Designing a minibinder against a Cellulophaga HPt domain-containing protein

The target is an HPt domain-containing protein from Cellulophaga.

Target sequence: MEQPNLNYVNTLADGNQEFLNEFIAIIKKEFPGEVQTYSTGVNTKDHIATADIVHKLKHKFNILGLEKAYGLAVTYEDELREGNFKLDSEFKQILDKITSYLKTI

Starting binder: SEIEELLDIFEELLEEVAELLEELGDDKYKKFVEKASEIAKRFRKIANEDGDDGDPPKRQKIISALEMLKDYLRKLIKSLKEQAEEEEEEEQ

Computed backbone of the complex, before any changes:
């Protein structure tokens, strides 16, 4: 089971602590609102809005080292654009894992 | 390529941020912009060396980083422009 991590973010920062801190801050500031947008999209069955936010969230999955989650999000975005929410439960599990992780950093 | 197009946009946004920061006399983001510019140079070197035949997971991470940072810079530019307007109004 893959776990979120900062390995890639640390590579980008390359020892620059100020950049590292700001990059982490961006993720922590944006992620809760993106989760809320996802929840609203699912609850209102707005499959286009849901797909659009999954598009943004997949980039954060990739940055946090969740390569399998990224692949799932790519598939799910396509399915959502066709009106299919079948991966919602699995996607929510990924969001919960990231939410918990961000509290520890 | 997709990475080169993203880099062109990203570098334009960085230049605009740098101009706004200079106009406002704001040093808060200076080191972030300098590091982001250095990262853009690294990504461009990787894109030139690998082209479209490079390692897909590595290229996807570069795209993801550029997409997130691009969105962030656009929000930052909007915020800095609002700050610049407020300072002009206060001087009148």

All structures and outcomes here come from a computational model, so they are plausible predictions that no measurement has confirmed.

What happens if the binder takes P to R at position 57, where the proline in helix 3 has no lasting contact with the target? Computed binding stays about the same, so the starting sequence remains the working design. The arginine forms a salt bridge with target E67, but the cost of pulling both charges away from water may cancel their attraction.

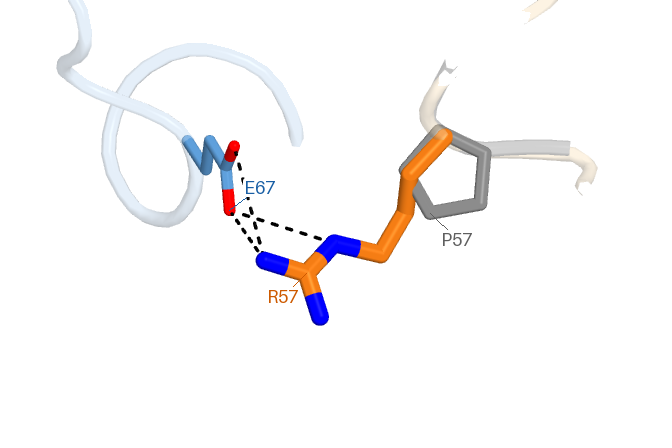
P to R at position 57 beside target E67, with the old side chain in gray, the new in orange and target residues in blue. Each close-up shows one of several predicted models, with close polar atoms joined by dashes; the text follows the consensus of the predictions, so the two can differ.

Nearby, binder K61 lies against target Y8, hydrogen bonds to the backbone of target N62 and pairs with target E67. How does K to H at position 61 fare? The modelled interface deteriorates, and lysine stays. Histidine touches Y8 and N62 but loses the N62 hydrogen bond and the salt bridge, probably because it is shorter and mostly uncharged.

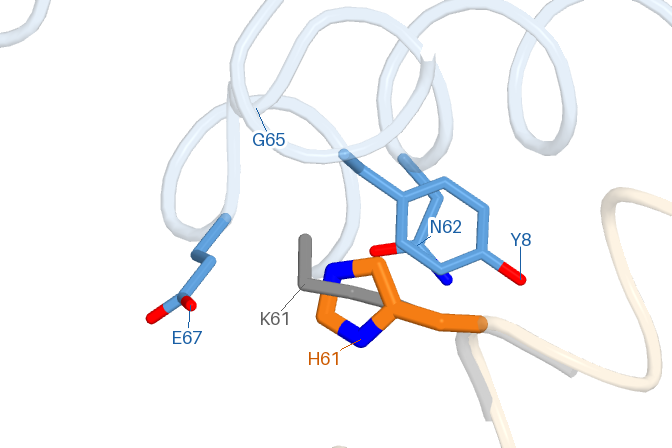
K to H at position 61, with target Y8, N62, G65 and E67.

In helix 2, binder F32 rests against target F19, E22 and I26. What does F to Q at position 32 do? The swap is predicted to diminish binding and is dropped. Glutamine only grazes E22, while binder K35 shifts from target A13 and N16 toward E18 and E22. A polar amide is likely a poor substitute for a ring covering hydrophobic side chains.

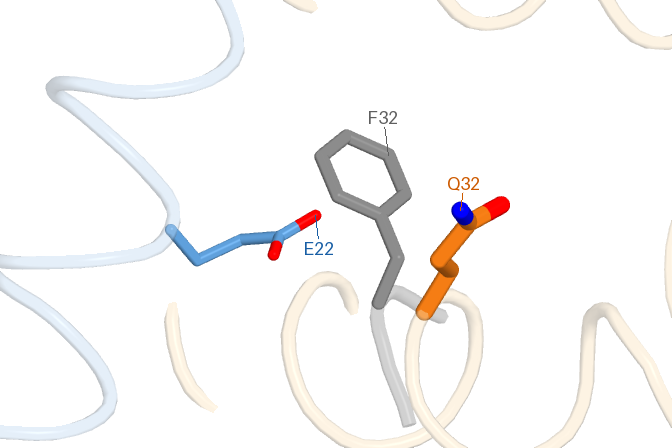
F to Q at position 32 near target E22, with the old binder overlaid on the new pose.

What about K to S at position 31, where the binder's lysine leans on target E18? Predicted binding hardly moves, and the variant is set aside. Serine hydrogen bonds to the same glutamate, apparently trading one modest contact for another.

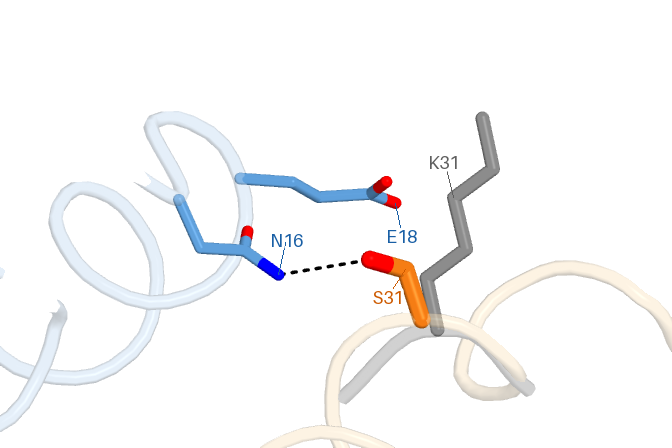
K to S at position 31, with target N16 and E18.

Binder Y29, also in helix 2, only brushes target E22. What follows from Y to N at position 29? The modelled interface improves, and this variant becomes the working design. Asparagine makes no stable target contact, binder K61 stops packing against target E67, and binder Y72 loses its hydrogen bond to target E22. These contacts do not explain the gain.

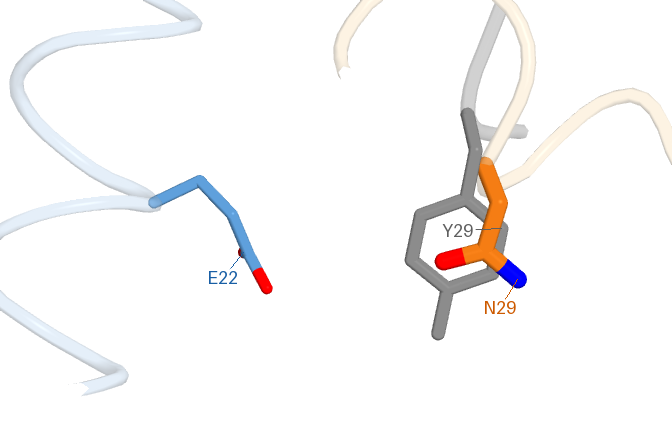
Y to N at position 29, with target E22.

From helix 2, binder K35 lies along target A13, N16 and F19 and hydrogen bonds to the A13 backbone. What comes of K to R at position 35? Computed binding holds level, so lysine remains. Arginine keeps N16 and F19 but lets go of A13, suggesting that this backbone bond is dispensable.

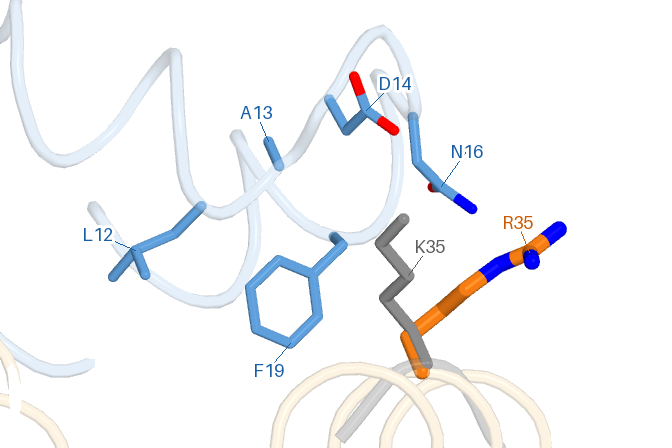
K to R at position 35, with target A13, N16 and F19.

Binder I39 in helix 2 nestles against target L12 and F19, and binder K75 in helix 3 pairs with target E30. What if I to N at position 39 comes with K to S at position 75? Computed binding goes down, and neither is kept. Asparagine exchanges the hydrophobic packing for a hydrogen bond to the L12 backbone, and serine loses the salt bridge. Binder Y72 regains its bond to target E22, while binder K35 loses its bond to target A13. Lost packing is a plausible cause, though this variant cannot separate the swaps.

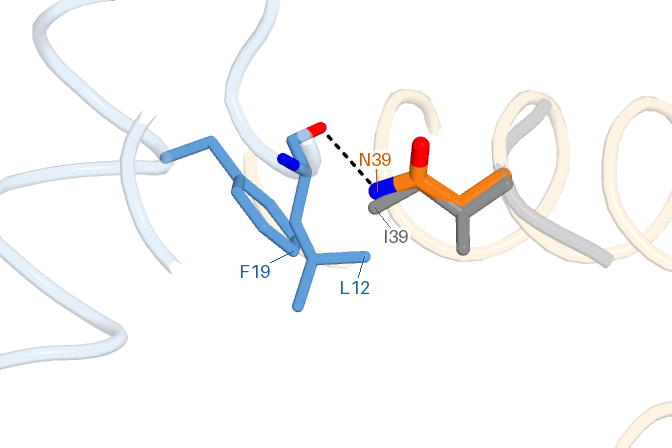
I to N at position 39, with target L12 and F19.

In helix 3, binder Q60 hydrogen bonds to target Y70 and, through its backbone, to target N62, while binder M68 sits among target F23, I27, K60 and I63. What do Q to A at position 60 and M to I at position 68 do together? They are predicted to boost binding, and both enter the working design. Alanine keeps the backbone bond and rests on Y70, while isoleucine exchanges I27 for target H59. Binder A65 now meets target L12 and binder Y72 bonds to target E22, although binder K61 loses its backbone bond to target Y8 and binder S64 leaves target I63. Compact nonpolar side chains may seat the helix more snugly, but neither swap can be credited alone.

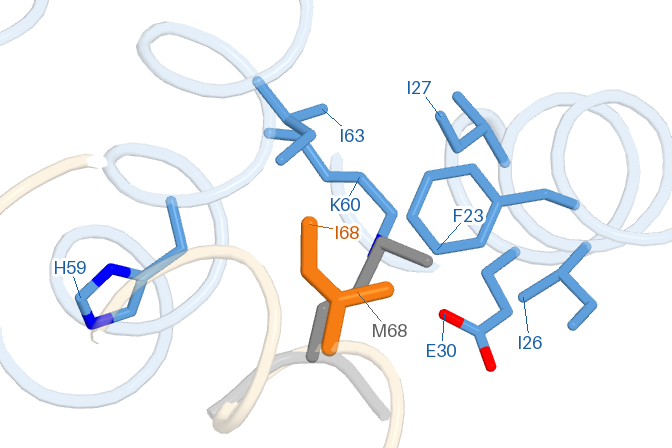
M to I at position 68, with target F23, I27, H59, K60 and I63.

Binder S1, at the chain's tip, has no regular target partner, whereas binder K61 touches target Y8, bonds to N62 and pairs with E67. How do S to D at position 1 and K to L at position 61 fare? The modelled interface deteriorates sharply, and both are discarded. Leucine still touches Y8 and N62 but can supply neither the hydrogen bond nor the salt bridge. Binder A60 and A65 also lose their packing, though binder R42 gains a salt bridge to target D14. Losing the lysine is the likelier cause, but position 1 may contribute.

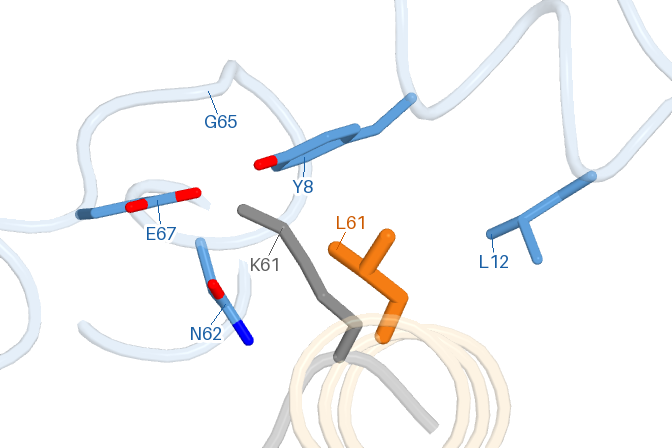
K to L at position 61, with target Y8, N62 and E67.

Neither binder D50 in helix 2 nor binder E91 in helix 3 consistently touches the target. What results from D to Q at position 50 with E to D at position 91? Predicted binding is essentially unchanged, and neither is adopted. The new residues find no lasting target partner either, which probably explains it.

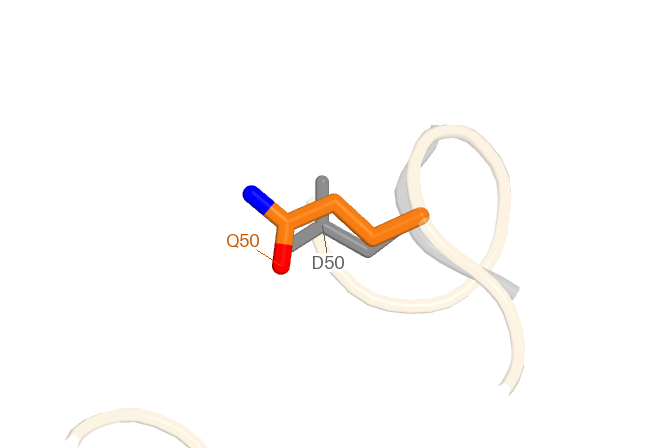
D to Q at position 50, with no target residue near enough to show.

Binder K31 now forms a salt bridge with target E18, and binder P57 still has no settled contact. What about K to G at position 31 with P to R at position 57? The modelled interface is about as good as before, so the working design stands. Glycine gives up its bridge, arginine makes one with target E67, and binder K61 and L69 gain packing against target E67 and F19, respectively. Gains may offset the loss, though the earlier single swaps suggest that neither position matters much.

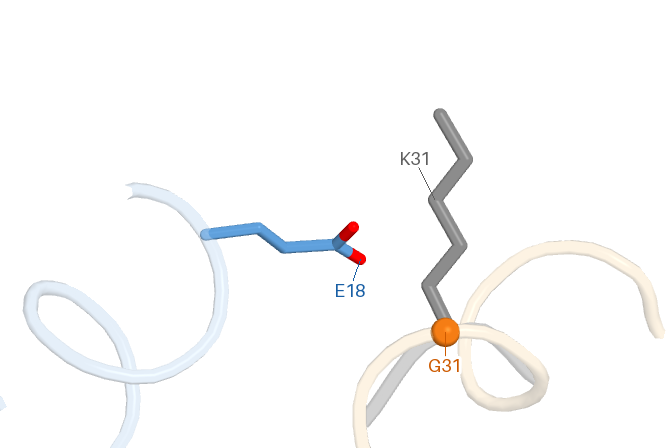
K to G at position 31, with target E18.

Binder A60 touches target Y70 and bonds through its backbone to target N62. What does A to N at position 60 bring? There is no clear change in computed binding, and alanine stays. Asparagine preserves both interactions, as might be expected when the hydrogen bond needs no particular side chain.

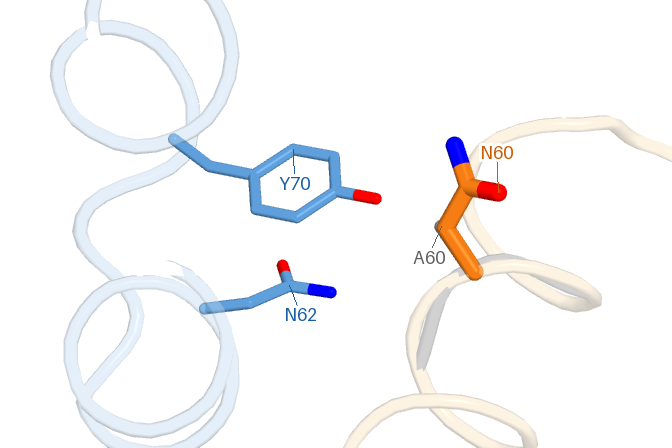
A to N at position 60, with target N62 and Y70.

How does the present working design respond to F to Q at position 32, where the ring still covers target F19, E22 and I26? Computed binding goes down again, and phenylalanine is retained. Glutamine contacts only E22, which strengthens the inference that F19 and I26 need a hydrophobic partner.

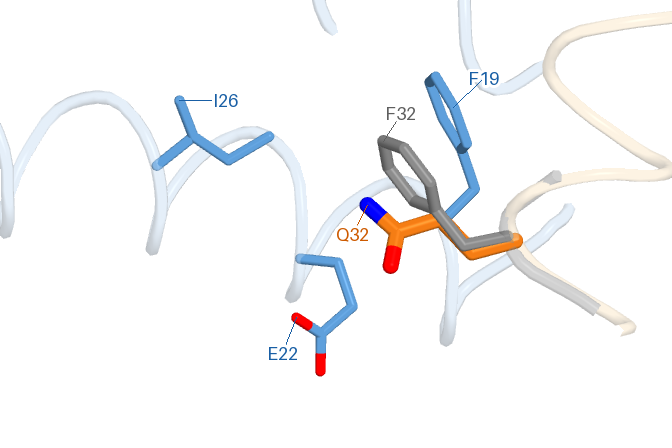
F to Q at position 32, with target F19, E22 and I26.

Binder K35 still meets target A13, N16 and F19, while binder N48, further along helix 2, has no persistent contact. What happens with K to R at position 35 and N to E at position 48? The modelled interface holds steady, and neither is carried forward. Arginine leaves N16, keeps F19 and bonds to the backbones of target L12 and A13, seemingly an even exchange.

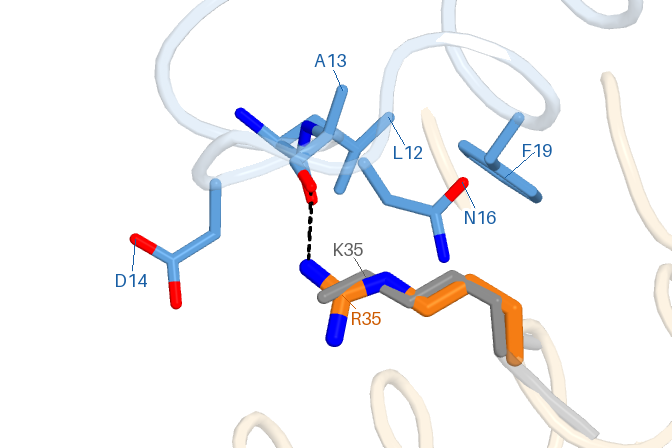
K to R at position 35, with target L12, A13, N16 and F19.

And K to R at position 35 alone, starting from those same lysine contacts? Predicted binding is much the same, so lysine stays. Arginine reproduces the contacts with target A13, N16 and F19, while binder Y72 loses its bond to target E22. Either long, positive side chain appears to suit this site.

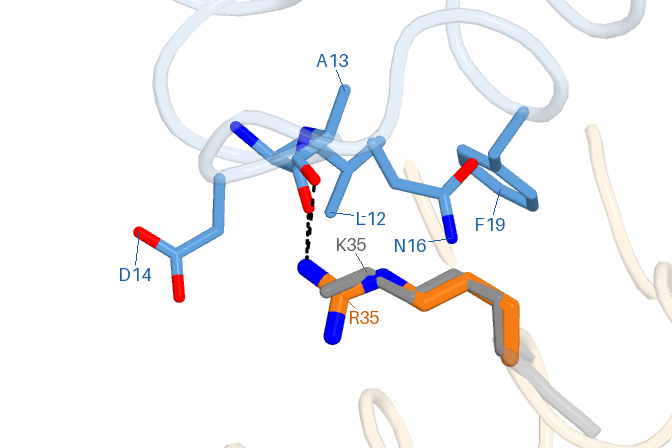
K to R at position 35, beside target A13, N16 and F19.

What does K to Q at position 75 do, given the lysine's salt bridge with target E30? Computed binding barely shifts, and the swap is not taken up. Glutamine only skims E30, so the bridge seems dispensable. This points toward position 39 as the cause of the earlier paired loss, although that variant had serine at 75.

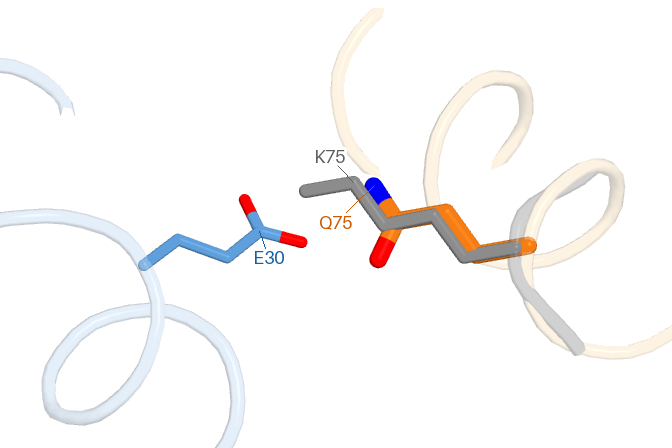
K to Q at position 75, with target E30.

What if K to R at position 35, beside target A13, N16 and F19, accompanies K to L at position 61, beside target Y8, N62 and E67? The pair is predicted to diminish binding and is rejected. Arginine keeps the contacts at 35, but leucine loses the N62 hydrogen bond and E67 salt bridge, and binder R42 loses its bond to the target T11 backbone. Since arginine alone makes little difference, leucine is probably responsible.

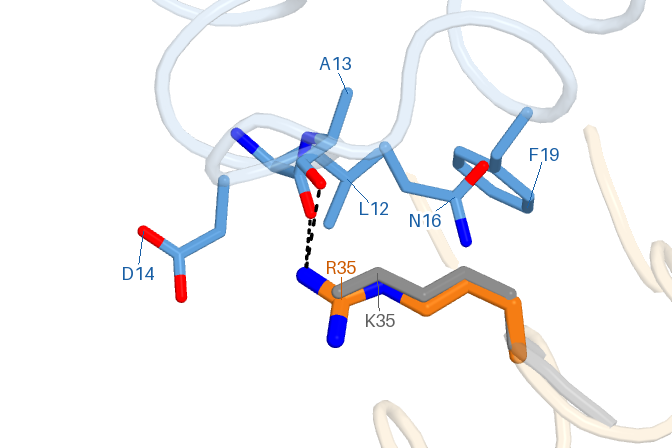
K to R at position 35, with target L12, A13, D14, N16 and F19.

In helix 2, binder R42 hydrogen bonds to the backbones of target T11 and L12. What follows from R to K at position 42? The modelled interface is comparable, and arginine remains. Lysine instead forms a salt bridge with target D14, which may compensate for the lost bonds.

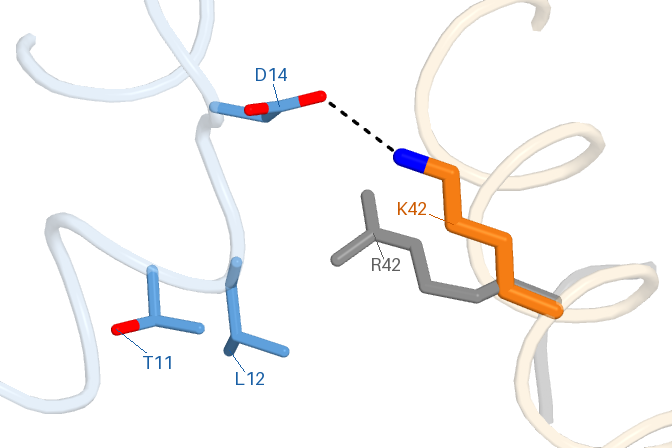
R to K at position 42, with target T11, L12 and D14.

The best design overall carries Y to N at position 29, Q to A at position 60 and M to I at position 68. Its interface is confidently modelled, and it is predicted to bind better than the start.

Final binder: SEIEELLDIFEELLEEVAELLEELGDDKNKKFVEKASEIAKRFRKIANEDGDDGDPPKRAKIISALEILKDYLRKLIKSLKEQAEEEEEEEQ

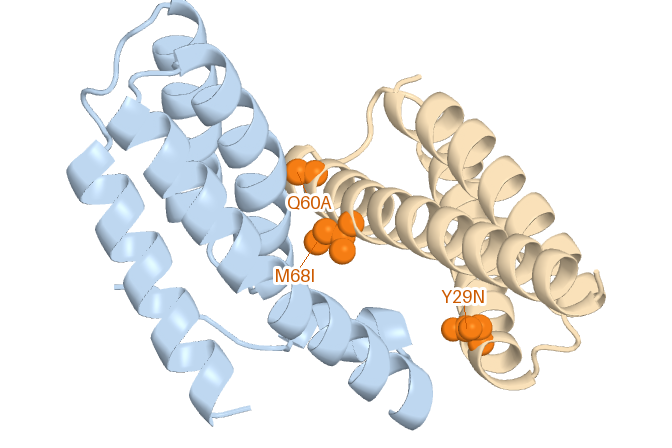
The final complex, with the target in pale blue, the binder in pale orange and side chains that differ from the start as orange spheres.

What, then, does this target want? The predictions favor hydrophobic cover from helix 2, with phenylalanine at binder position 32 against target F19 and I26, and probably isoleucine at 39 against target L12 and F19. On helix 3 they favor lysine at 61, which can lie along target Y8 while reaching N62 and E67. Alanine at 60 and isoleucine at 68 are favored as a pair, facing target Y70 and the patch around F23 and I63. Asparagine is preferred to tyrosine at 29, for unclear reasons.

Binder positions 31, 35, 42, 57 and 75 tolerate some substitution, and an extra salt bridge does not by itself raise computed binding. The swaps to avoid, by these predictions, are a polar amide at 32, probably one at 39, and histidine or leucine in place of the long, charged lysine at 61.